Designing a minibinder against ALG13

The target is the UDP-N-acetylglucosamine transferase subunit ALG13.

Target sequence: MAGLSVFVTVGTTHFDALIRAVVDEGTLAALQHKGYSKVTLQIGHGKFTPPEGEHQGVALSCFRLKPSVAEDFAAADLVVSHAGAGSCLEALQAGKPLVAVVNNTLMNNHQIELAEELANSGYCFFCYPETLQETIGKLDLSQLKPYAPGQPRLLAEYLDDVIRVGS

Starting binder sequence: MFFDFQILFLLIVKVVRKMRRGEFDEEELRFLYDAVRDVIDDYYRSEDARGVDPDVRYAIRKLTEFAEFLKRILEELRRRRR

The two are predicted to dock like this:
């Protein structure tokens, strides 16, 4: 039976807590239970190198960096990403379900707020490394809205109101 | 290339709501300004984008006005720091 695949990415940053959370025995069991049998991890500049090979019925592989990860996004059935705006947008633009994971040590910035807003709007899931296993266990992709290109007319009309009122 | 109209819209709404509450964060406003400029600049670099959709042209015009609005706010914030 061909299983589903997960692409885990921290981009070009480091986020050992996410990588450790993904390969935790409980998280892998939750992924396997949801039908995911392959996890590819981009660990960036992280210090923790996850184990490779089969664990809990899930085939693990990792790499640090590539010239392009577009194929990794395209091949994935689920993306688990640090909550960086670039990675989150790349997943959504590729039409992939997304779990955005907050890096408490680096990211109390506006990119975390963006990932949170995407989740509040129904485009992705949002969690912390400490809650990743629970989030996977409750995962229901049917709750996600399709990510659509922006609506330029609505944006323009909104800005008309903002500029007119604010001036 | 990280920004499209949908993401930009979400960012703008969030920041405008903060400003309406009197919350002005210079780093956040600079980030938004740069994102707005990137979208505007990408549009004008692409001859095809300028010709394809009147709603896009309208949105770009309003984003340009909004960028000037943000620029004025950023200049005022820097002036107050000095």
């Amino acid at each position: 039976m061909a299983g589903l695949s997960v692409f885990v990415t921290v981009g070009t940053t480091h986020f050992d807590a996410l990588i450790r959370a993904v390969v935790d025995e409980g998280t892998l069991a939750a992924l396997q239970h949801k039908g995911y049998s392959k996890v590819t991890l981009q660990i960036g500049h992280g210090k923790f190198t996850p184990p490779e090979g089969e664990h809990q019925g899930v085939a693990l592989s990792c790499f640090r960096l590539k010239p392009s990860v577009a194929e990794d996004f395209a091949a994935a059935d689920l993306v688990v990403s640090h909550a960086g705006a670039g990675s989150c947008l790349e997943a959504l633009q590729a039409g992939k379900p997304l779990v955005a994971v907050v890096n408490n040590t680096l990211m109390n910035n506006h990119q975390i707020e963006l990932a949170e807003e995407l989740a509040n709007s129904g485009y992705c899931f949002f969690c912390y490394p400490e809650t990743l296993q629970e989030t996977i266990g409750k995962l229901d992709l049917s709750q996600l809205k399709p990510y659509a290109p922006g609506q330029p007319r609505l944006l323009a009309e909104y800005l008309d109101d903002v500029i007119r009122v604010g001036s | 290339m990280f920004f499209d109209f949908q993401i930009l819209f979400l960012l703008i709404v969030k920041v405008v709501r903060k400003m309406r509450r009197g919350e002005f964060d210079e780093e956040e406003l600079r980030f938004l300004y740069d994102a707005v400029r990137d979208v505007i600049d990408d549009y004008y670099r692409s001859e095809d984008a300028r010709g394809v959709d009147p709603d896009v042209r309208y949105a770009i015009r309003k984003l340009t006005e909004f960028a000037e609005f943000l620029k004025r706010i950023l200049e005022e914030l820097r002036r107050r720091r000095r």

All structures and outcomes here are computed predictions about the binding interface, and none has been measured.

1. Q: How does Y58->W, in the binder's third helix, look for binding? A: Unremarkable, with predicted binding about unchanged. Y58 rests on the target's A156 and hydrogen-bonds to D160. Tryptophan loses that bond but spreads across R153, A156 and E157, so broader packing may offset the loss. The starting design remains the baseline.

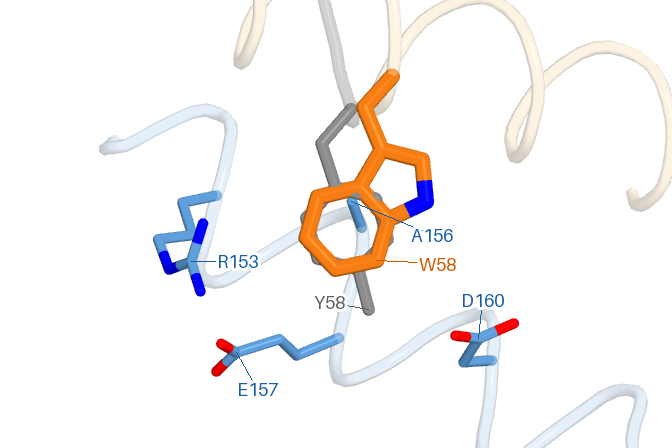
Y58->W beside the target's R153, A156, E157 and D160, with the old side chain gray, the new one orange and target residues blue. Throughout, dashed lines are the polar contacts of just the one model drawn; the text goes by what most predictions agree on, which may be fewer bonds.

2. Q: Does the E28->L variant, altered in the binder's second helix, hold on to the target more tightly? A: Seemingly yes, by prediction. E28 lies against the target's H110 but brings a negative charge close to E113. Leucine keeps both the packing and a backbone hydrogen bond to H110, and probably helps by removing the repulsion. This variant becomes the baseline.

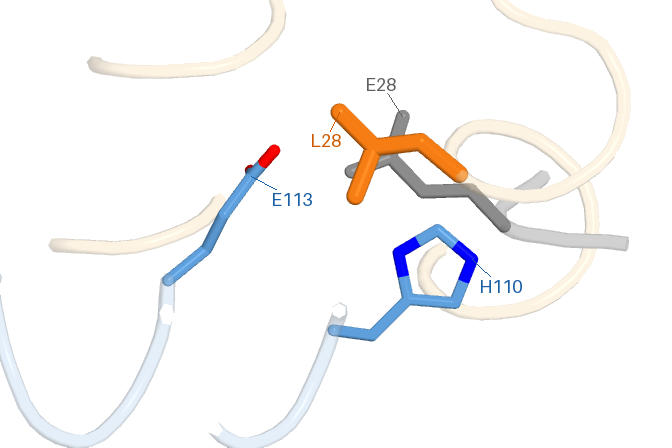
E28->L with the target's H110 and E113.

3. Q: Do F5->T and V16->T, both in the binder's first helix, reduce its affinity for the target? A: Yes, they are predicted to reduce it. F5 covers the target's P152 and L155, whereas threonine only grazes G150 and Q151, and the binder's Q6 loses hold of P149. T16 keeps valine's contact with the target's V162 and adds a hydrogen bond to Y158. The missing ring is the likelier cause, though the substitutions are not separated. Neither is kept.

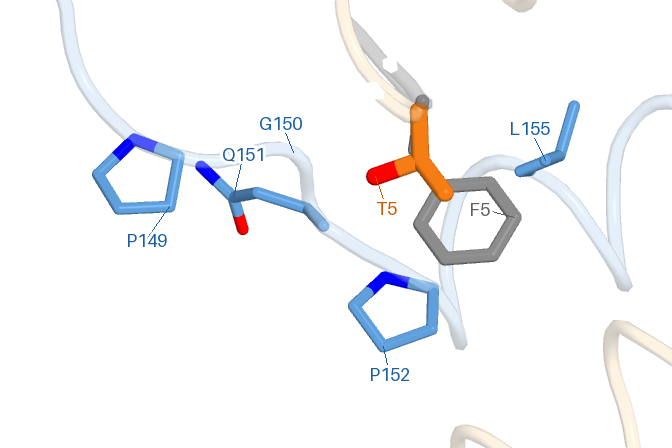
F5->T with the target's P149, G150, Q151, P152 and L155.

4. Q: If F5->V were made alone, would you call the result a stronger or weaker binder? A: Much weaker, as modelled. Valine touches the target's G150 and L155 but not P152, and the binder's Q6 again loses its packing and backbone bond with P149. Being nonpolar seems insufficient here without phenylalanine's reach. The contacts do not explain why this drop exceeds the previous one. F5 stays.

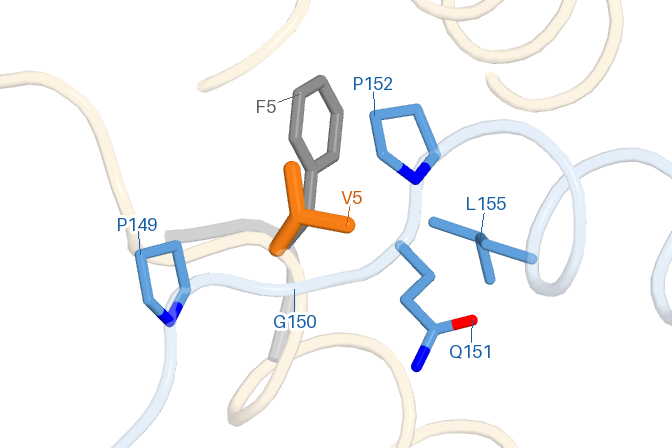
F5->V with the target's P149, G150, Q151, P152 and L155.

5. Q: Would the F3->E variant, altered in the binder's N-terminal loop, be preferred over the baseline for engaging the target? A: No, the baseline is expected to bind better. F3 leans on the target's A85, while glutamate finds no lasting partner, and the backbone bond from the binder's Q6 to P149 disappears. The ring may help settle this end of the binder, and it is retained.

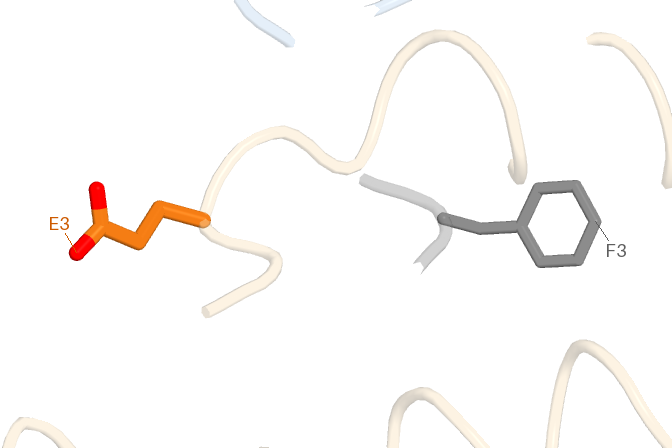
F3->E, with the old binder laid onto the new pose and no target residue near enough to draw.

6. Q: How do Q6->G and I12->S, in the binder's first helix, look for binding? A: Poor; predicted binding deteriorates. Q6 hydrogen-bonds to the target's Y123 and lies along Y147, P149 and G150, but glycine keeps only the backbone bond to P149. Serine scarcely reaches the target's Y158 and L159, where I12 nestles. Both substitutions strip away packing, and glycine may also loosen the helix, so either could be responsible. The baseline stands.

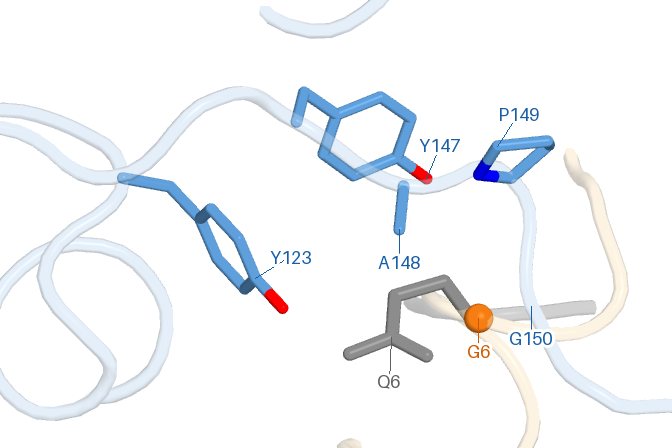
Q6->G with the target's Y123, Y147, A148, P149 and G150.

7. Q: Does the variant with F2->N in the binder's N-terminal loop and K14->R in its first helix hold on more tightly? A: Seemingly yes, and the predicted gain is large. K14 touches the target's E113 and forms a salt bridge with E117. Arginine's broad charged tip bridges E113, E116 and E117 together. N2 settles on the target's G86, whereas F2 only brushed L89, and the binder's Q6 gains a bond to the A148 backbone. The salt bridges are a plausible cause, but the credit belongs to the pair, and both enter the baseline.

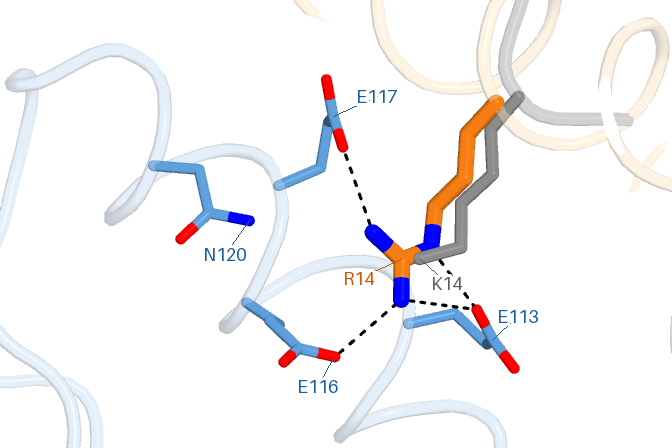
K14->R with the target's E113, E116, E117 and N120.

8. Q: Do N2->E in the binder's loop and F9->R in its first helix reduce affinity? A: Yes, computed affinity falls. E2 gives up the target's G86 without finding another steady contact. R9 still meets L154 and L155 but loses phenylalanine's contact with Y158, and it brings a charge to a greasy surface. Either change could hurt, and both are discarded.

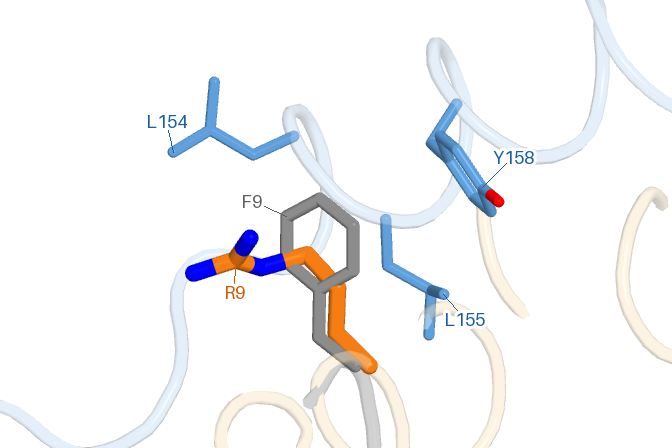
F9->R with the target's L154, L155 and Y158.

9. Q: If L10->Q were made in the binder's first helix, would the result be stronger or weaker? A: Far weaker, by prediction. L10 sits against the target's S121 and Y123. Glutamine hydrogen-bonds to S121 and touches E117 but leaves Y123, while the binder's Q6 loses its bond to A148. The new polar bond apparently cannot replace nonpolar packing on the tyrosine. L10 stays.

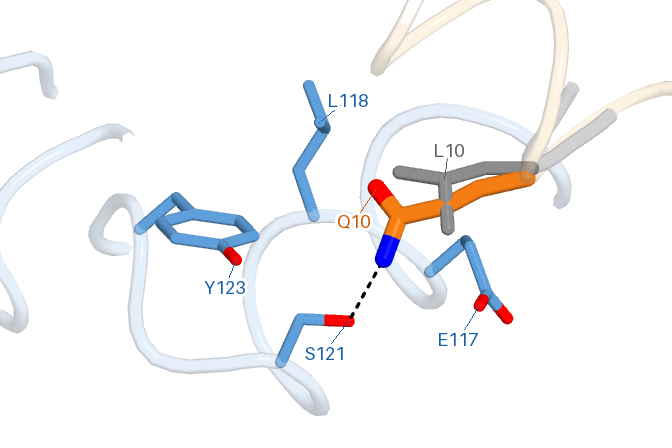
L10->Q with the target's E117, L118, S121 and Y123.

10. Q: Would the variant with K18->R in the binder's first helix and F69->M in its third be preferred over the baseline? A: No, the baseline is predicted to bind better. R18 forms a salt bridge with the target's E113, just as lysine does. Position 69 remains marginal, skimming the target's V162 instead of G166. These local contacts hardly explain the decline, although the binder's distant F3, D4 and Q6 each lose an interaction. Neither substitution is adopted.

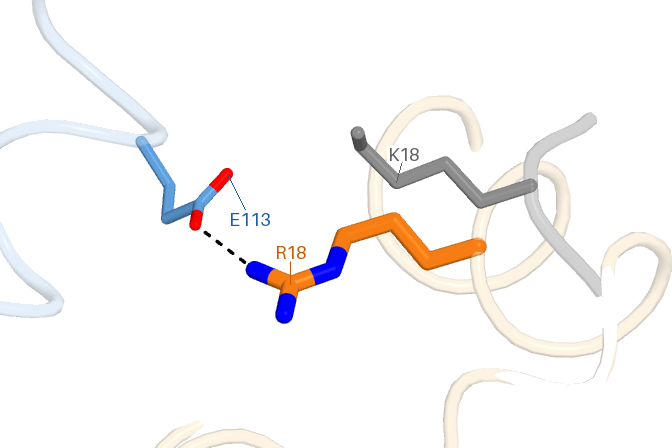
K18->R with the target's E113.

11. Q: How does L28->K, in the binder's second helix, look for binding? A: Very poor; modelled binding deteriorates sharply. L28 now contacts both H110 and E113 on the target. Lysine gains a salt bridge to E113 but loses H110, and the binder's Q6 loses its bond to Y123. Covering the histidine seems to matter more than matching the nearby charge. L28 is retained.

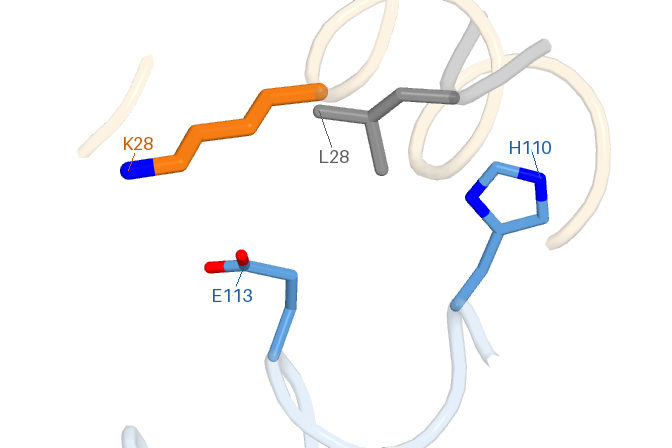
L28->K with the target's H110 and E113.

12. Q: Does the variant with R14->Y in the binder's first helix and E27->D in its second hold on more tightly? A: Seemingly not; its predicted grip loosens greatly. Y14 hydrogen-bonds to the target's E113 and the H110 backbone and touches L114, but arginine's salt bridges are gone. The shorter D27 leaves the target's N108 and only grazes H110. Losing the charge pairing probably hurts, though its share cannot be isolated. The baseline stands.

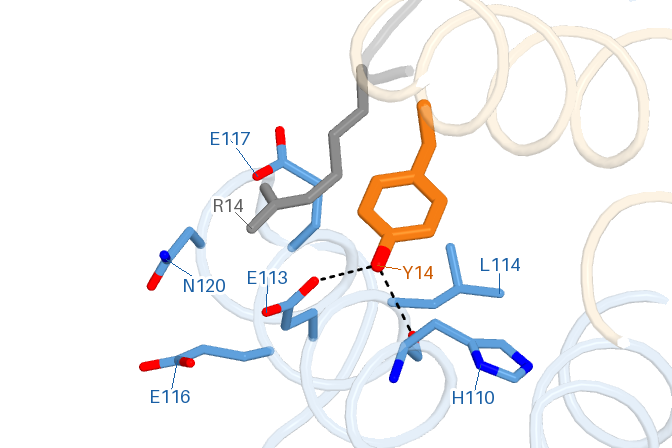
R14->Y with the target's H110, E113, L114, E116, E117 and N120.

13. Q: Do L28->I in the binder's second helix and E65->P in its third reduce affinity? A: Yes, they are expected to. Isoleucine, branched nearer the backbone, keeps the target's E113 but misses H110, as lysine did. P65 removes a negative charge near the target's D160 but makes little contact, and proline tends to disrupt helices. Either could account for the loss, and neither is kept.

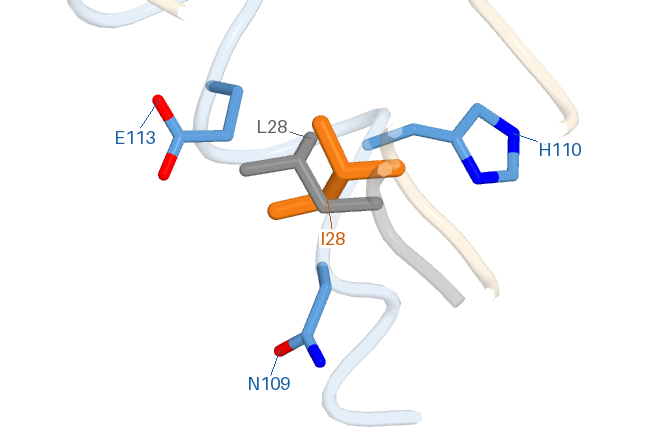
L28->I with the target's N109, H110 and E113.

14. Q: If K62->A were made in the binder's third helix, would the result be stronger or weaker? A: Neither; predicted binding is comparable to before. Alanine gives up the salt bridge to the target's D160 but still touches A156 and L159, suggesting that this bridge adds little. The baseline keeps K62.

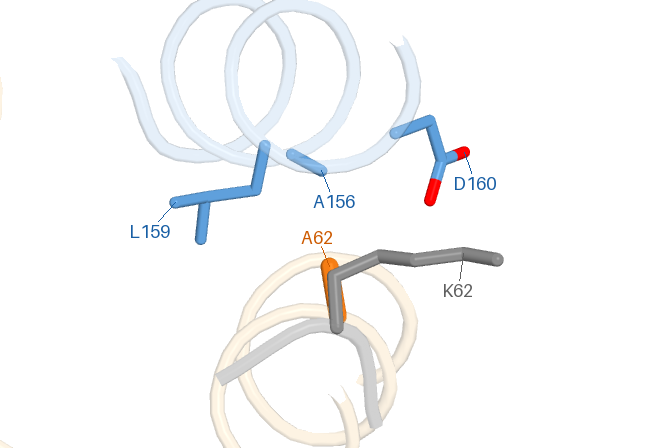
K62->A with the target's A156, L159 and D160.

15. Q: Would the variant with V13->K in the binder's first helix and F31->Y in its second be preferred over the baseline? A: Yes, it is predicted to bind better. K13 lies against the target's Y158 as valine does, and Y31 meets H110 as phenylalanine does. The unchanged partners neither explain the gain nor show which substitution supplies it. Both are carried forward.

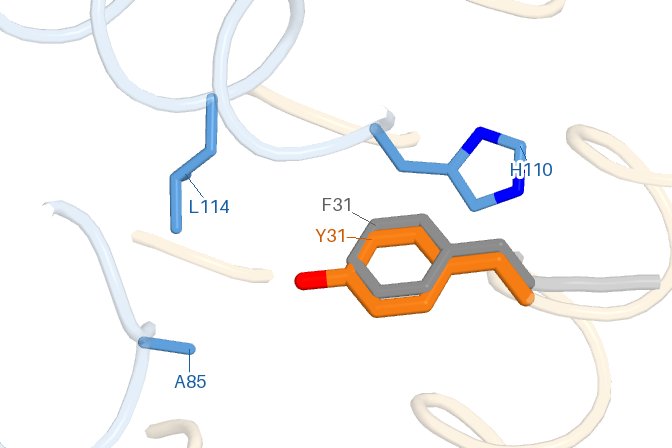
F31->Y with the target's A85, H110 and L114.

This last variant is the best overall. It combines F2->N, V13->K, K14->R, E28->L and F31->Y, and is predicted to bind far better than the starting design, with a confidently modelled interface.

Final binder sequence: MNFDFQILFLLIKRVVRKMRRGEFDEELLRYLYDAVRDVIDDYYRSEDARGVDPDVRYAIRKLTEFAEFLKRILEELRRRRR

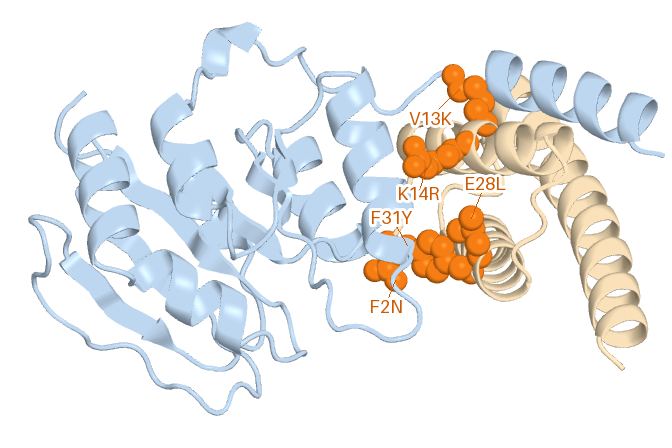
The final complex, with the target pale blue, the binder pale orange and side chains that differ from the start shown as orange spheres.

The predictions favor a binder whose first helix combines nonpolar packing with positive charge. The clearest preferences, from single substitutions, are for binder F3 against the target's A85, F5 over P152 and L155, L10 beside Y123, and second-helix L28 against H110. Paired substitutions suggest keeping binder R14 at the acidic E113, E116 and E117, Q6 bonded to Y123 and the adjoining loop, and F9 and I12 against Y158. They also support N2, K13 and Y31, though none individually. In the third helix, binder positions 58 and 62 can each give up their bond to the target's D160 at little predicted cost.

The predictions argue against shrinking binder F5, placing a negative charge at position 28 near the target's E113, or trading well-fitted nonpolar packing for a new hydrogen bond or salt bridge.